The target was a Phytophthora protein annotated as a signal transduction histidine kinase osmosensitive K+ channel sensor N-terminal domain-containing protein.

Target sequence (possibly a single domain): MEDSFKRKSPEDILKMITKLQQGTLKIYIGPVSGSGKTYHMLREGNTLRQQGIDVVICAVSTMRRPETVEQLGELERIPSIHWSRGKDGMEMKDLNLDALLARNPEVVLVDGLAHRNRKGARHATRLEDIQYLLRHNISVITTVNV

Starting minibinder sequence: QEVSDASIVAVKVNEDEKTVTVILQINGTPVTVVILGDSEEEQRRALRAALRILRGDDDSDDESARKPTRSFLPALKVLDLPQ

This is the structural model for those sequences.
């Protein structure tokens, strides 16, 4: 089952092109909250949308800041999966991979590359979720707190 | 059985926005890292933190957290971080 150097059919060529097509990853990194990472991510997302790119958001927090909330109002939201962390009761948001794949956007904006998912999730981490999206030719822009 | 490959493609400094952008190629996937801040020490630490996360390393203080099952780790082992 090797895609060796034999004469390639049109279907074989399409499989090779599709396999090589992967989404890209962009990461905004900065010190703790308040450094504008989410704002910069959302501002870029709206720029891309205005250029005609199919951008959605999932699992993003604005901290209720007006300029960040304004950016959200124009971007389509995909429902995240909400759960409570038992350690401190903090509300957590996981990516909804099924909804994202069904929607099939060009770009997903998501907070928190270092996020760990709920028990029983398909993947243990946000990083693994993002890698899954990239392999399905969906690009991702995300953030990291240091 | 995939061969892991990682390289730095470009580094761009934006003094007006006080950002550093590092463009990486990891297993054929472009990864762009935009670092906010103007301290060289903070920028280096932020880049190392991002690469640690991309490698799948667990530096969390949550001992009950599950380990990731997939990572960029094989590709990132060939990268040296600048001092």
């Amino acid at each position: 089952m090797e895609d060796s150097f034999k004469r390639k059919s049109p279907e074989d060529i399409l499989k090779m092109i599709t396999k090589l097509q992967q989404g890209t990853l962009k990461i905004y990194i900065g010190p703790v909250s308040g450094s504008g990472k989410t704002y910069h991510m959302l501002r870029e997302g709206n720029t891309l949308r205005q250029q005609g790119i199919d951008v959605v958001i999932c699992a993003v927090s604005t901290m209720r800041r007006p300029e960040t909330v304004e950016q959200l109002g124009e971007l389509e939201r995909i429902p995240s999966i909400h759960w409570s962390r038992g350690k401190d009761g903090m509300e957590m948001k996981d990516l909804n991979l099924d909804a994202l794949l069904a929607r099939n956007p060009e770009v997903v904006l998501v907070d928190g590359l270092a996020h760990r998912n709920r028990k029983g999730a398909r993947h243990a981490t946000r990083l693994e979720d993002i890698q899954y999206l990239l392999r399905h030719n969906i690009s991702v822009i995300t953030t990291v707190n240091v | 059985q995939e061969v892991s490959d990682a390289s730095i493609v470009a580094v761009k400094v934006n003094e007006d926005e006080k950002t550093v952008t590092v463009i990486l190629q990891i297993n054929g996937t472009p990864v762009t890292v935009v670092i906010l801040g103007d301290s060289e020490e903070e920028q280096r630490r932020a880049l190392r933190a991002a690469l640690r996360i991309l490698r799948g390393d667990d530096d969390s203080d949550d001992e009950s957290a599950r380990k990731p099952t997939r990572s960029f780790l094989p590709a990132l082992k060939v990268l040296d971080l600048p001092q």

All structures and binding effects below were predicted by computation, not measured in a laboratory.

## Design 1: Leu36→Lys

Binder Leu36, in strand 3, formed a backbone hydrogen bond with target Ile29 and packed against target Lys37. Leu36→Lys gave a likely poorer binder than the template (the best design so far, here the starting sequence). Lysine kept the backbone bond and hydrogen-bonded to target His40, but lost the Lys37 packing, perhaps through charge repulsion.

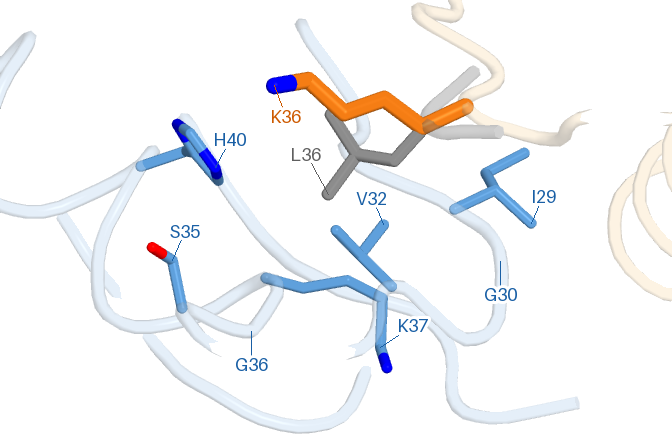
Leu36→Lys near target Ile29, Lys37 and His40, with the old side chain gray, the new one orange and target residues blue. These views use one predicted model apiece and draw its polar contacts as dashes; a bond that most other predictions lack is treated as absent in the text.

## Design 2: Lys67→Met

Binder Lys67 lay in a loop without steady target contact. For the Lys67→Met variant, predicted affinity stayed about level, and the template was kept. Methionine also found no partner.

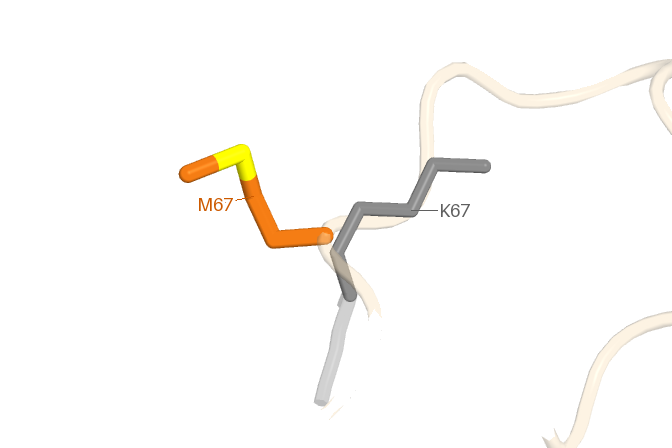
Lys67→Met, with no target residue close enough to draw.

## Design 3: Pro30→Phe and Arg66→Glu

Binder Pro30, in strand 3, packed against target Thr24 and paired its backbone with target Leu25; loop residue Arg66 had no steady partner. Introducing Pro30→Phe and Arg66→Glu produced no clear shift in predicted binding, and neither was retained. The binder repositioned, with Phe30 against target Met16 and Ile17, binder Val9 against target Ile13, and Glu66 unengaged. The new packing may have offset the lost strand contacts.

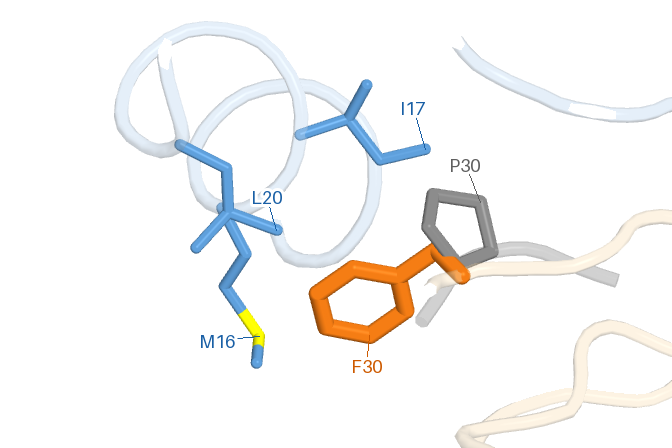
Pro30→Phe beside target Met16, Ile17 and Leu20.

## Design 4: Pro30→Leu and Asp58→Phe

Binder Pro30 contacted target Thr24 and Leu25, while loop residue Asp58 grazed target Arg116. With Pro30→Leu and Asp58→Phe, predicted affinity rose, and this design became the template. Leu30 preserved proline's contacts, and Phe58 had no steady partner in this model. The contacts did not explain the gain, and neither replacement could be credited alone.

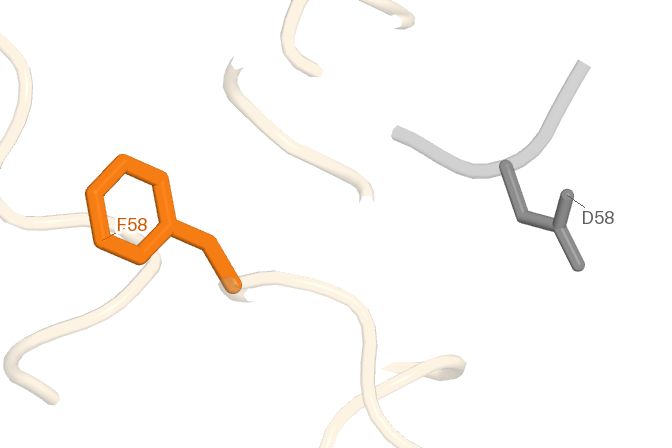
Asp58→Phe, with no target residue within drawing range.

## Design 5: Ile8→Leu and Val31→Thr

Binder Ile8, in strand 1, had no stable target contact, whereas Val31, in strand 3, rested on target Leu25. Ile8→Leu with Val31→Thr yielded a likely poorer binder, and both were discarded. Leu8 remained unengaged, and Thr31 touched target Leu25 and Ile27. A hydroxyl may have suited these nonpolar neighbors poorly, although Leu8 could also have contributed.

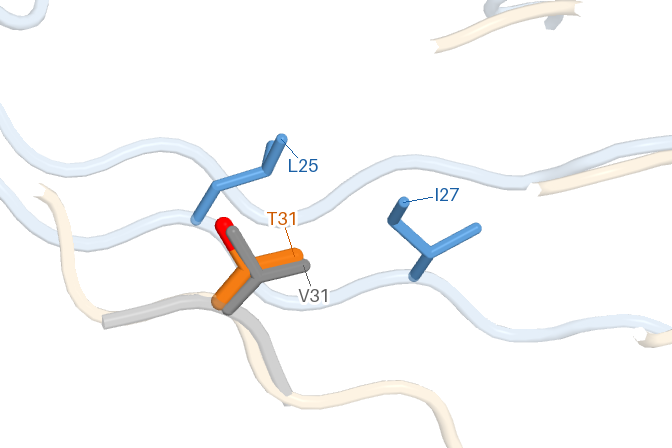
Val31→Thr beside target Leu25 and Ile27.

## Design 6: Val34→Leu and Ala46→Val

Binder Val34, in strand 3, paired its backbone with target Ile27 and Ile29 and packed against target Lys26 and Tyr28. Ala46, in helix 1, rested on target Ile29. For the Val34→Leu, Ala46→Val variant, predicted affinity fell sharply, leaving the template unchanged.

Leu34 lost the Lys26 contact, while Val46 additionally reached target Gly30 and Val146. Binder Val31 and Ile27 of the target came together, but binder Glu17 lost its salt bridge to target Arg43, and binder Leu30 left target Thr24. Added bulk at either position may have disturbed a close fit.

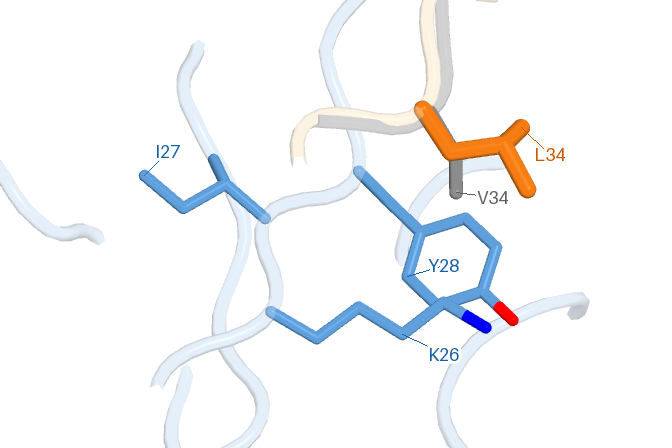
Val34→Leu beside target Lys26, Ile27 and Tyr28.

## Design 7: Thr29→Ile and Val33→Tyr

In binder strand 3, Thr29 hydrogen-bonded to target Gln22, and Val33 lightly touched target Ile27 and Ile29. Introducing Thr29→Ile and Val33→Tyr brought a large decline in predicted binding, and both were dropped. Binder Ile29 only brushed target Gln22 and Gly23. Tyr33 packed against both target isoleucines, but the binder shifted, separating its Ile53 and Leu54 from target Leu113 and Ile27, respectively. The ring may have wedged helix 1 away.

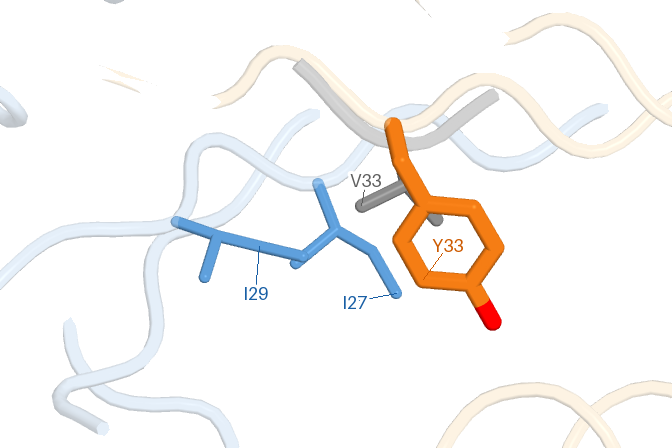
Val33→Tyr beside target Ile27 and Ile29.

## Design 8: Thr29→Val and Val33→Ile

Binder Thr29 again started with its bond to target Gln22, and Val33 with its light contacts to target Ile27 and Ile29. With Thr29→Val and Val33→Ile, predicted affinity rose, establishing a new template. Val29 grazed target Gln22, Gly23 and Leu134, and Ile33 kept the same light contacts. The hydrogen bond was apparently dispensable, but the contacts did not reveal the source of the gain.

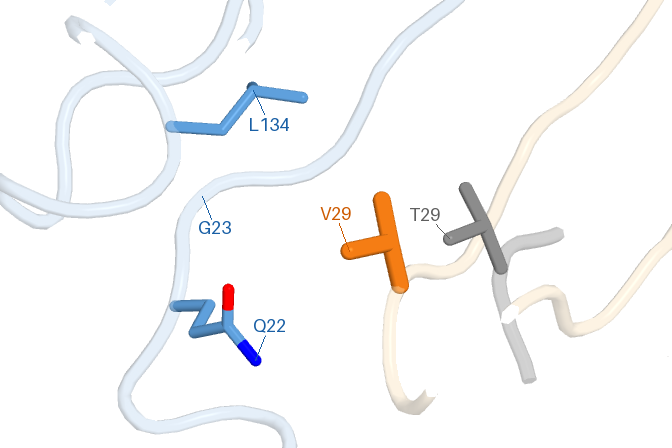
Thr29→Val near target Gln22, Gly23 and Leu134.

## Design 9: Asp61→Glu and Arg70→Leu

Of these binder loop residues, Asp61 had no steady partner and Arg70 skimmed target Leu127, Glu128 and Gln131. Asp61→Glu with Arg70→Leu was likely on par with the template, which was retained. Glu61 stayed free, the Leu70 backbone hydrogen-bonded to target Glu128, and binder Glu42 met target Pro31. Neither original side chain appeared essential.

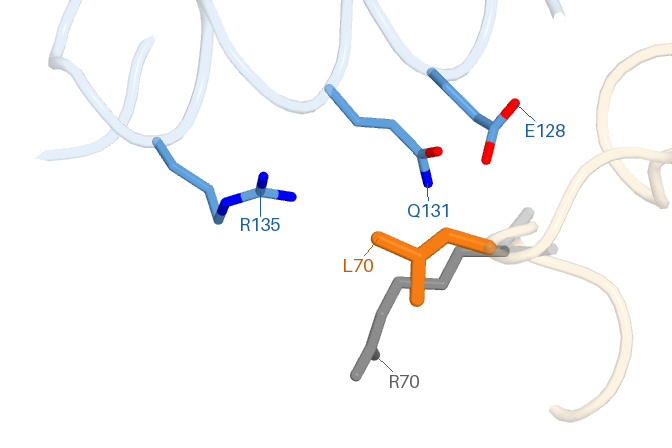
Arg70→Leu near target Glu128, Gln131 and Arg135.

## Design 10: Val9→Asn and Ile53→Phe

Binder Val9, in strand 1, contacted target Lys8, and Ile53, in helix 1, sat against target Leu113, Ala114 and Val144. For the Val9→Asn, Ile53→Phe variant, predicted affinity fell, and the pair was discarded. Asn9 lost contact and Phe53 no longer reached Val144. The binder moved, its Phe58 leaving target Thr125 and Leu127 and its Arg66 losing a bond to target Ala121. The ring may have fitted poorly, though its effect was not isolated.

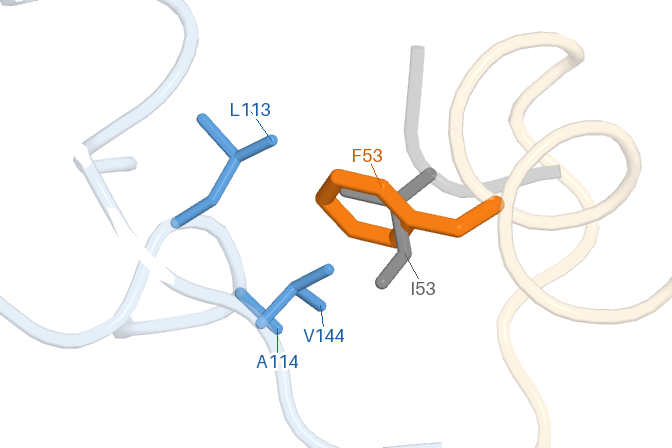
Ile53→Phe beside target Leu113, Ala114 and Val144.

## Design 11: Glu2→Pro

Binder Glu2, in the N-terminal loop, made no lasting target contact. Introducing Glu2→Pro left predicted binding essentially unchanged, and the template stood. Proline likewise stayed off the interface.

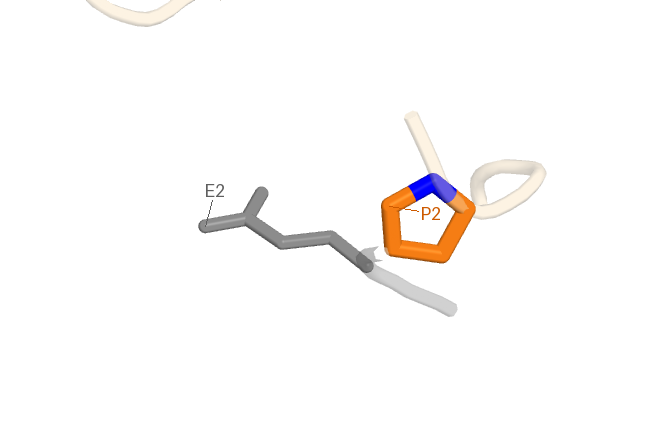
Glu2→Pro, with no target residue near enough to show.

## Design 12: Leu54→Glu and Arg66→Tyr

Binder Leu54, in helix 1, packed against target Ile27. In this template, binder Arg66 hydrogen-bonded to target Arg116, Ala121 and His123 and lay against target Ala124. With Leu54→Glu and Arg66→Tyr, predicted affinity fell steeply, and neither was kept.

Both new residues lacked steady partners, and the binder shifted, pulling its Phe58 and Pro68 off target Thr125. Glutamate probably suited the nonpolar Ile27 poorly, and tyrosine probably could not reproduce the bonds arginine had acquired since Design 3.

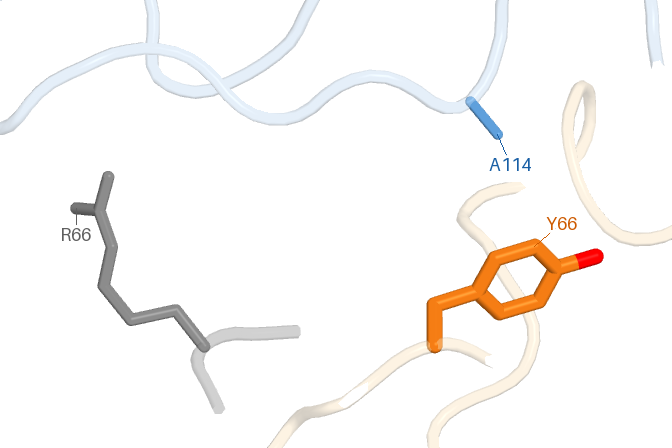
Arg66→Tyr near target Ala114.

## Design 13: Ala46→Glu and Leu54→Val

In binder helix 1, Ala46 rested on target Ile29 and Leu54 on target Ile27. Ala46→Glu with Leu54→Val gave a likely far poorer binder, and the template was retained. Glu46 only grazed target Ile29 and Val146, Val54 lost contact, and the binder moved, loosening the loop contacts of its Phe58 and Arg66. A charge on this hydrophobic surface, a shorter reach toward Ile27, or both may have been responsible.

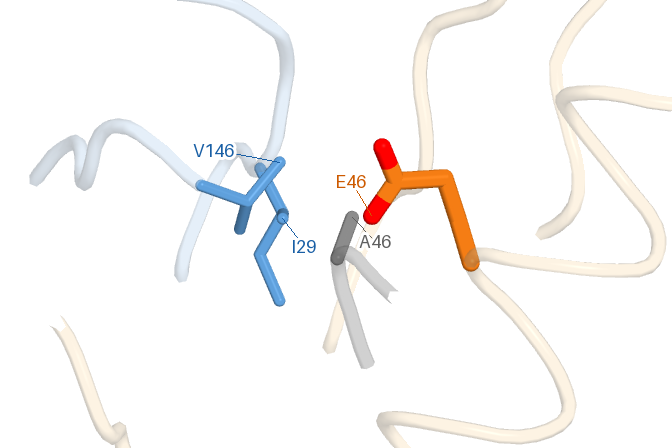
Ala46→Glu beside target Ile29 and Val146.

## Design 14: Ala50→Ile and Pro68→Arg

Binder Ala50, in helix 1, lightly touched target Ile29, and loop residue Pro68 packed against target Thr125 and Glu128. For the Ala50→Ile, Pro68→Arg variant, predicted affinity fell, and both were dropped. Ile50 contacted target Ile27, Ile29 and Val144, but Arg68 found no partner, and the binder shifted, lifting its Ile53 and Phe58 off target Ala114. Crowding under the helix or loss of the proline could have accounted for the decline.

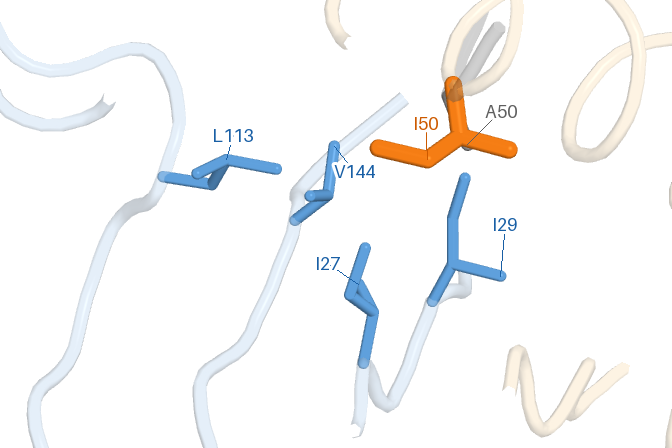
Ala50→Ile among target Ile27, Ile29, Leu113 and Val144.

## Design 15: Ala49→Ile

Binder Ala49, in helix 1, had no steady target contact. Introducing Ala49→Ile improved predicted binding, and this design became the template. Ile49 packed against target Ile29 and Val146, and binder Glu42 gained contact with target Pro31. The larger side chain probably filled a hydrophobic gap that alanine could not span.

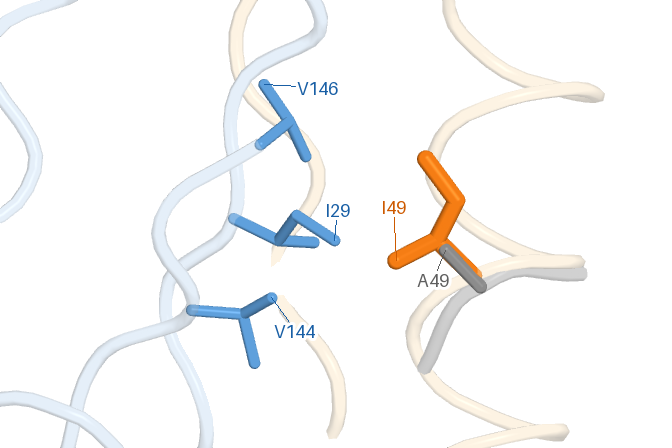
Ala49→Ile beside target Ile29, Val144 and Val146.

## Design 16: Pro68→His

Binder Pro68 still lay against target Thr125 and Glu128. With Pro68→His, predicted affinity fell, so proline was kept. Histidine made no steady contact, and binder Ala65 left target Arg116, suggesting that proline's rigid ring had helped position the loop.

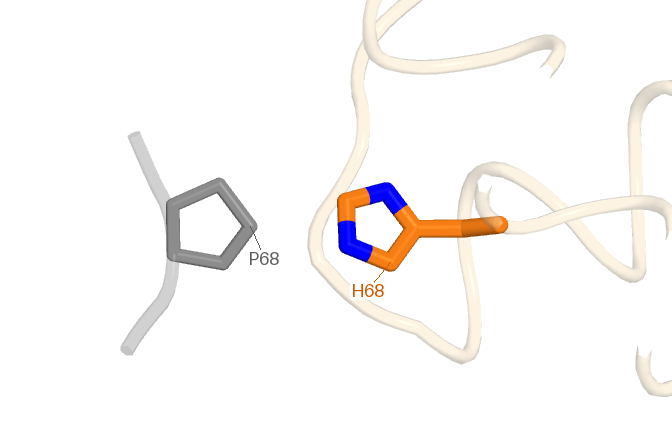
Pro68→His, with no target residue close enough to draw.

## Design 17: Pro68→Asp

The same binder proline, resting on target Thr125 and Glu128, was replaced again. Pro68→Asp gave a likely poorer binder and was discarded. Aspartate found no partner, binder Ala65 again left target Arg116, and binder Ile49 lost target Ile29. Because arginine, histidine and aspartate all lost the packing, proline's shape probably mattered more than the replacement's charge.

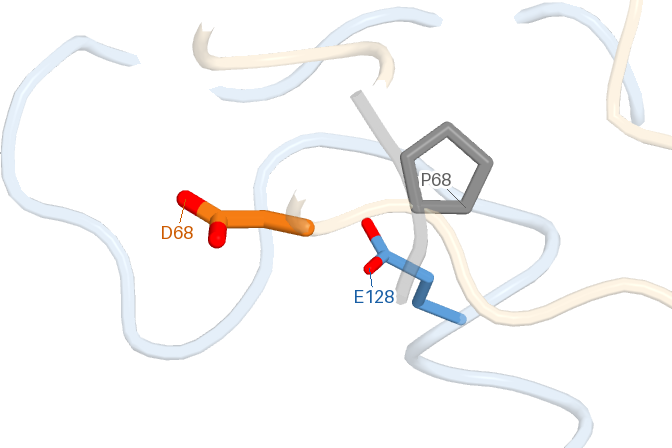
Pro68→Asp near target Glu128.

## Final design and target preferences

Design 15 was the best overall, carrying Thr29→Val, Pro30→Leu, Val33→Ile, Ala49→Ile and Asp58→Phe. It was predicted to bind far better than the starting minibinder, with a confidently modelled interface.

Final sequence: QEVSDASIVAVKVNEDEKTVTVILQINGVLVTIVILGDSEEEQRRALRIALRILRGDFDSDDESARKPTRSFLPALKVLDLPQ

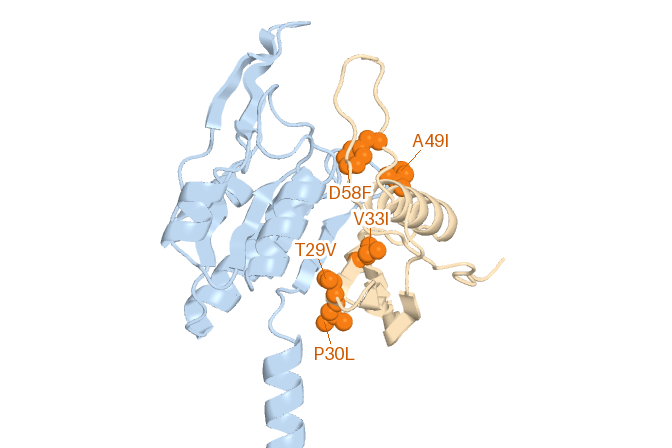
The final complex, with the target pale blue, the binder pale orange and the replaced side chains as orange spheres.

The predictions favored a binder whose strand 3 paired with target Leu25, Ile27 and Ile29 through the backbones of Leu30, Thr32, Val34 and Leu36. Aliphatic side chains suited binder positions 29–31, 33, 34 and 36, and a salt bridge linked binder Glu17 to target Arg43.

In helix 1, they favored closely sized nonpolar residues: alanine at 46 and 50, Ile49 against target Ile29 and Val146, Ile53 against target Leu113, Ala114 and Val144, and Leu54 against target Ile27. In the following loop, they favored Phe58 against target Ala114, Arg116, Thr125 and Leu127, Arg66 bonding to the backbone of the target's 116–123 loop, and Pro68 against target Thr125 and Glu128.

The predictions disfavored lysine at binder position 36 and charged or polar replacements of Pro68. On the less certain evidence of paired replacements, they also disfavored aromatic rings at 33 or 53, added bulk at 34, 46 or 50, and polar or charged groups at 31, 46 or 54.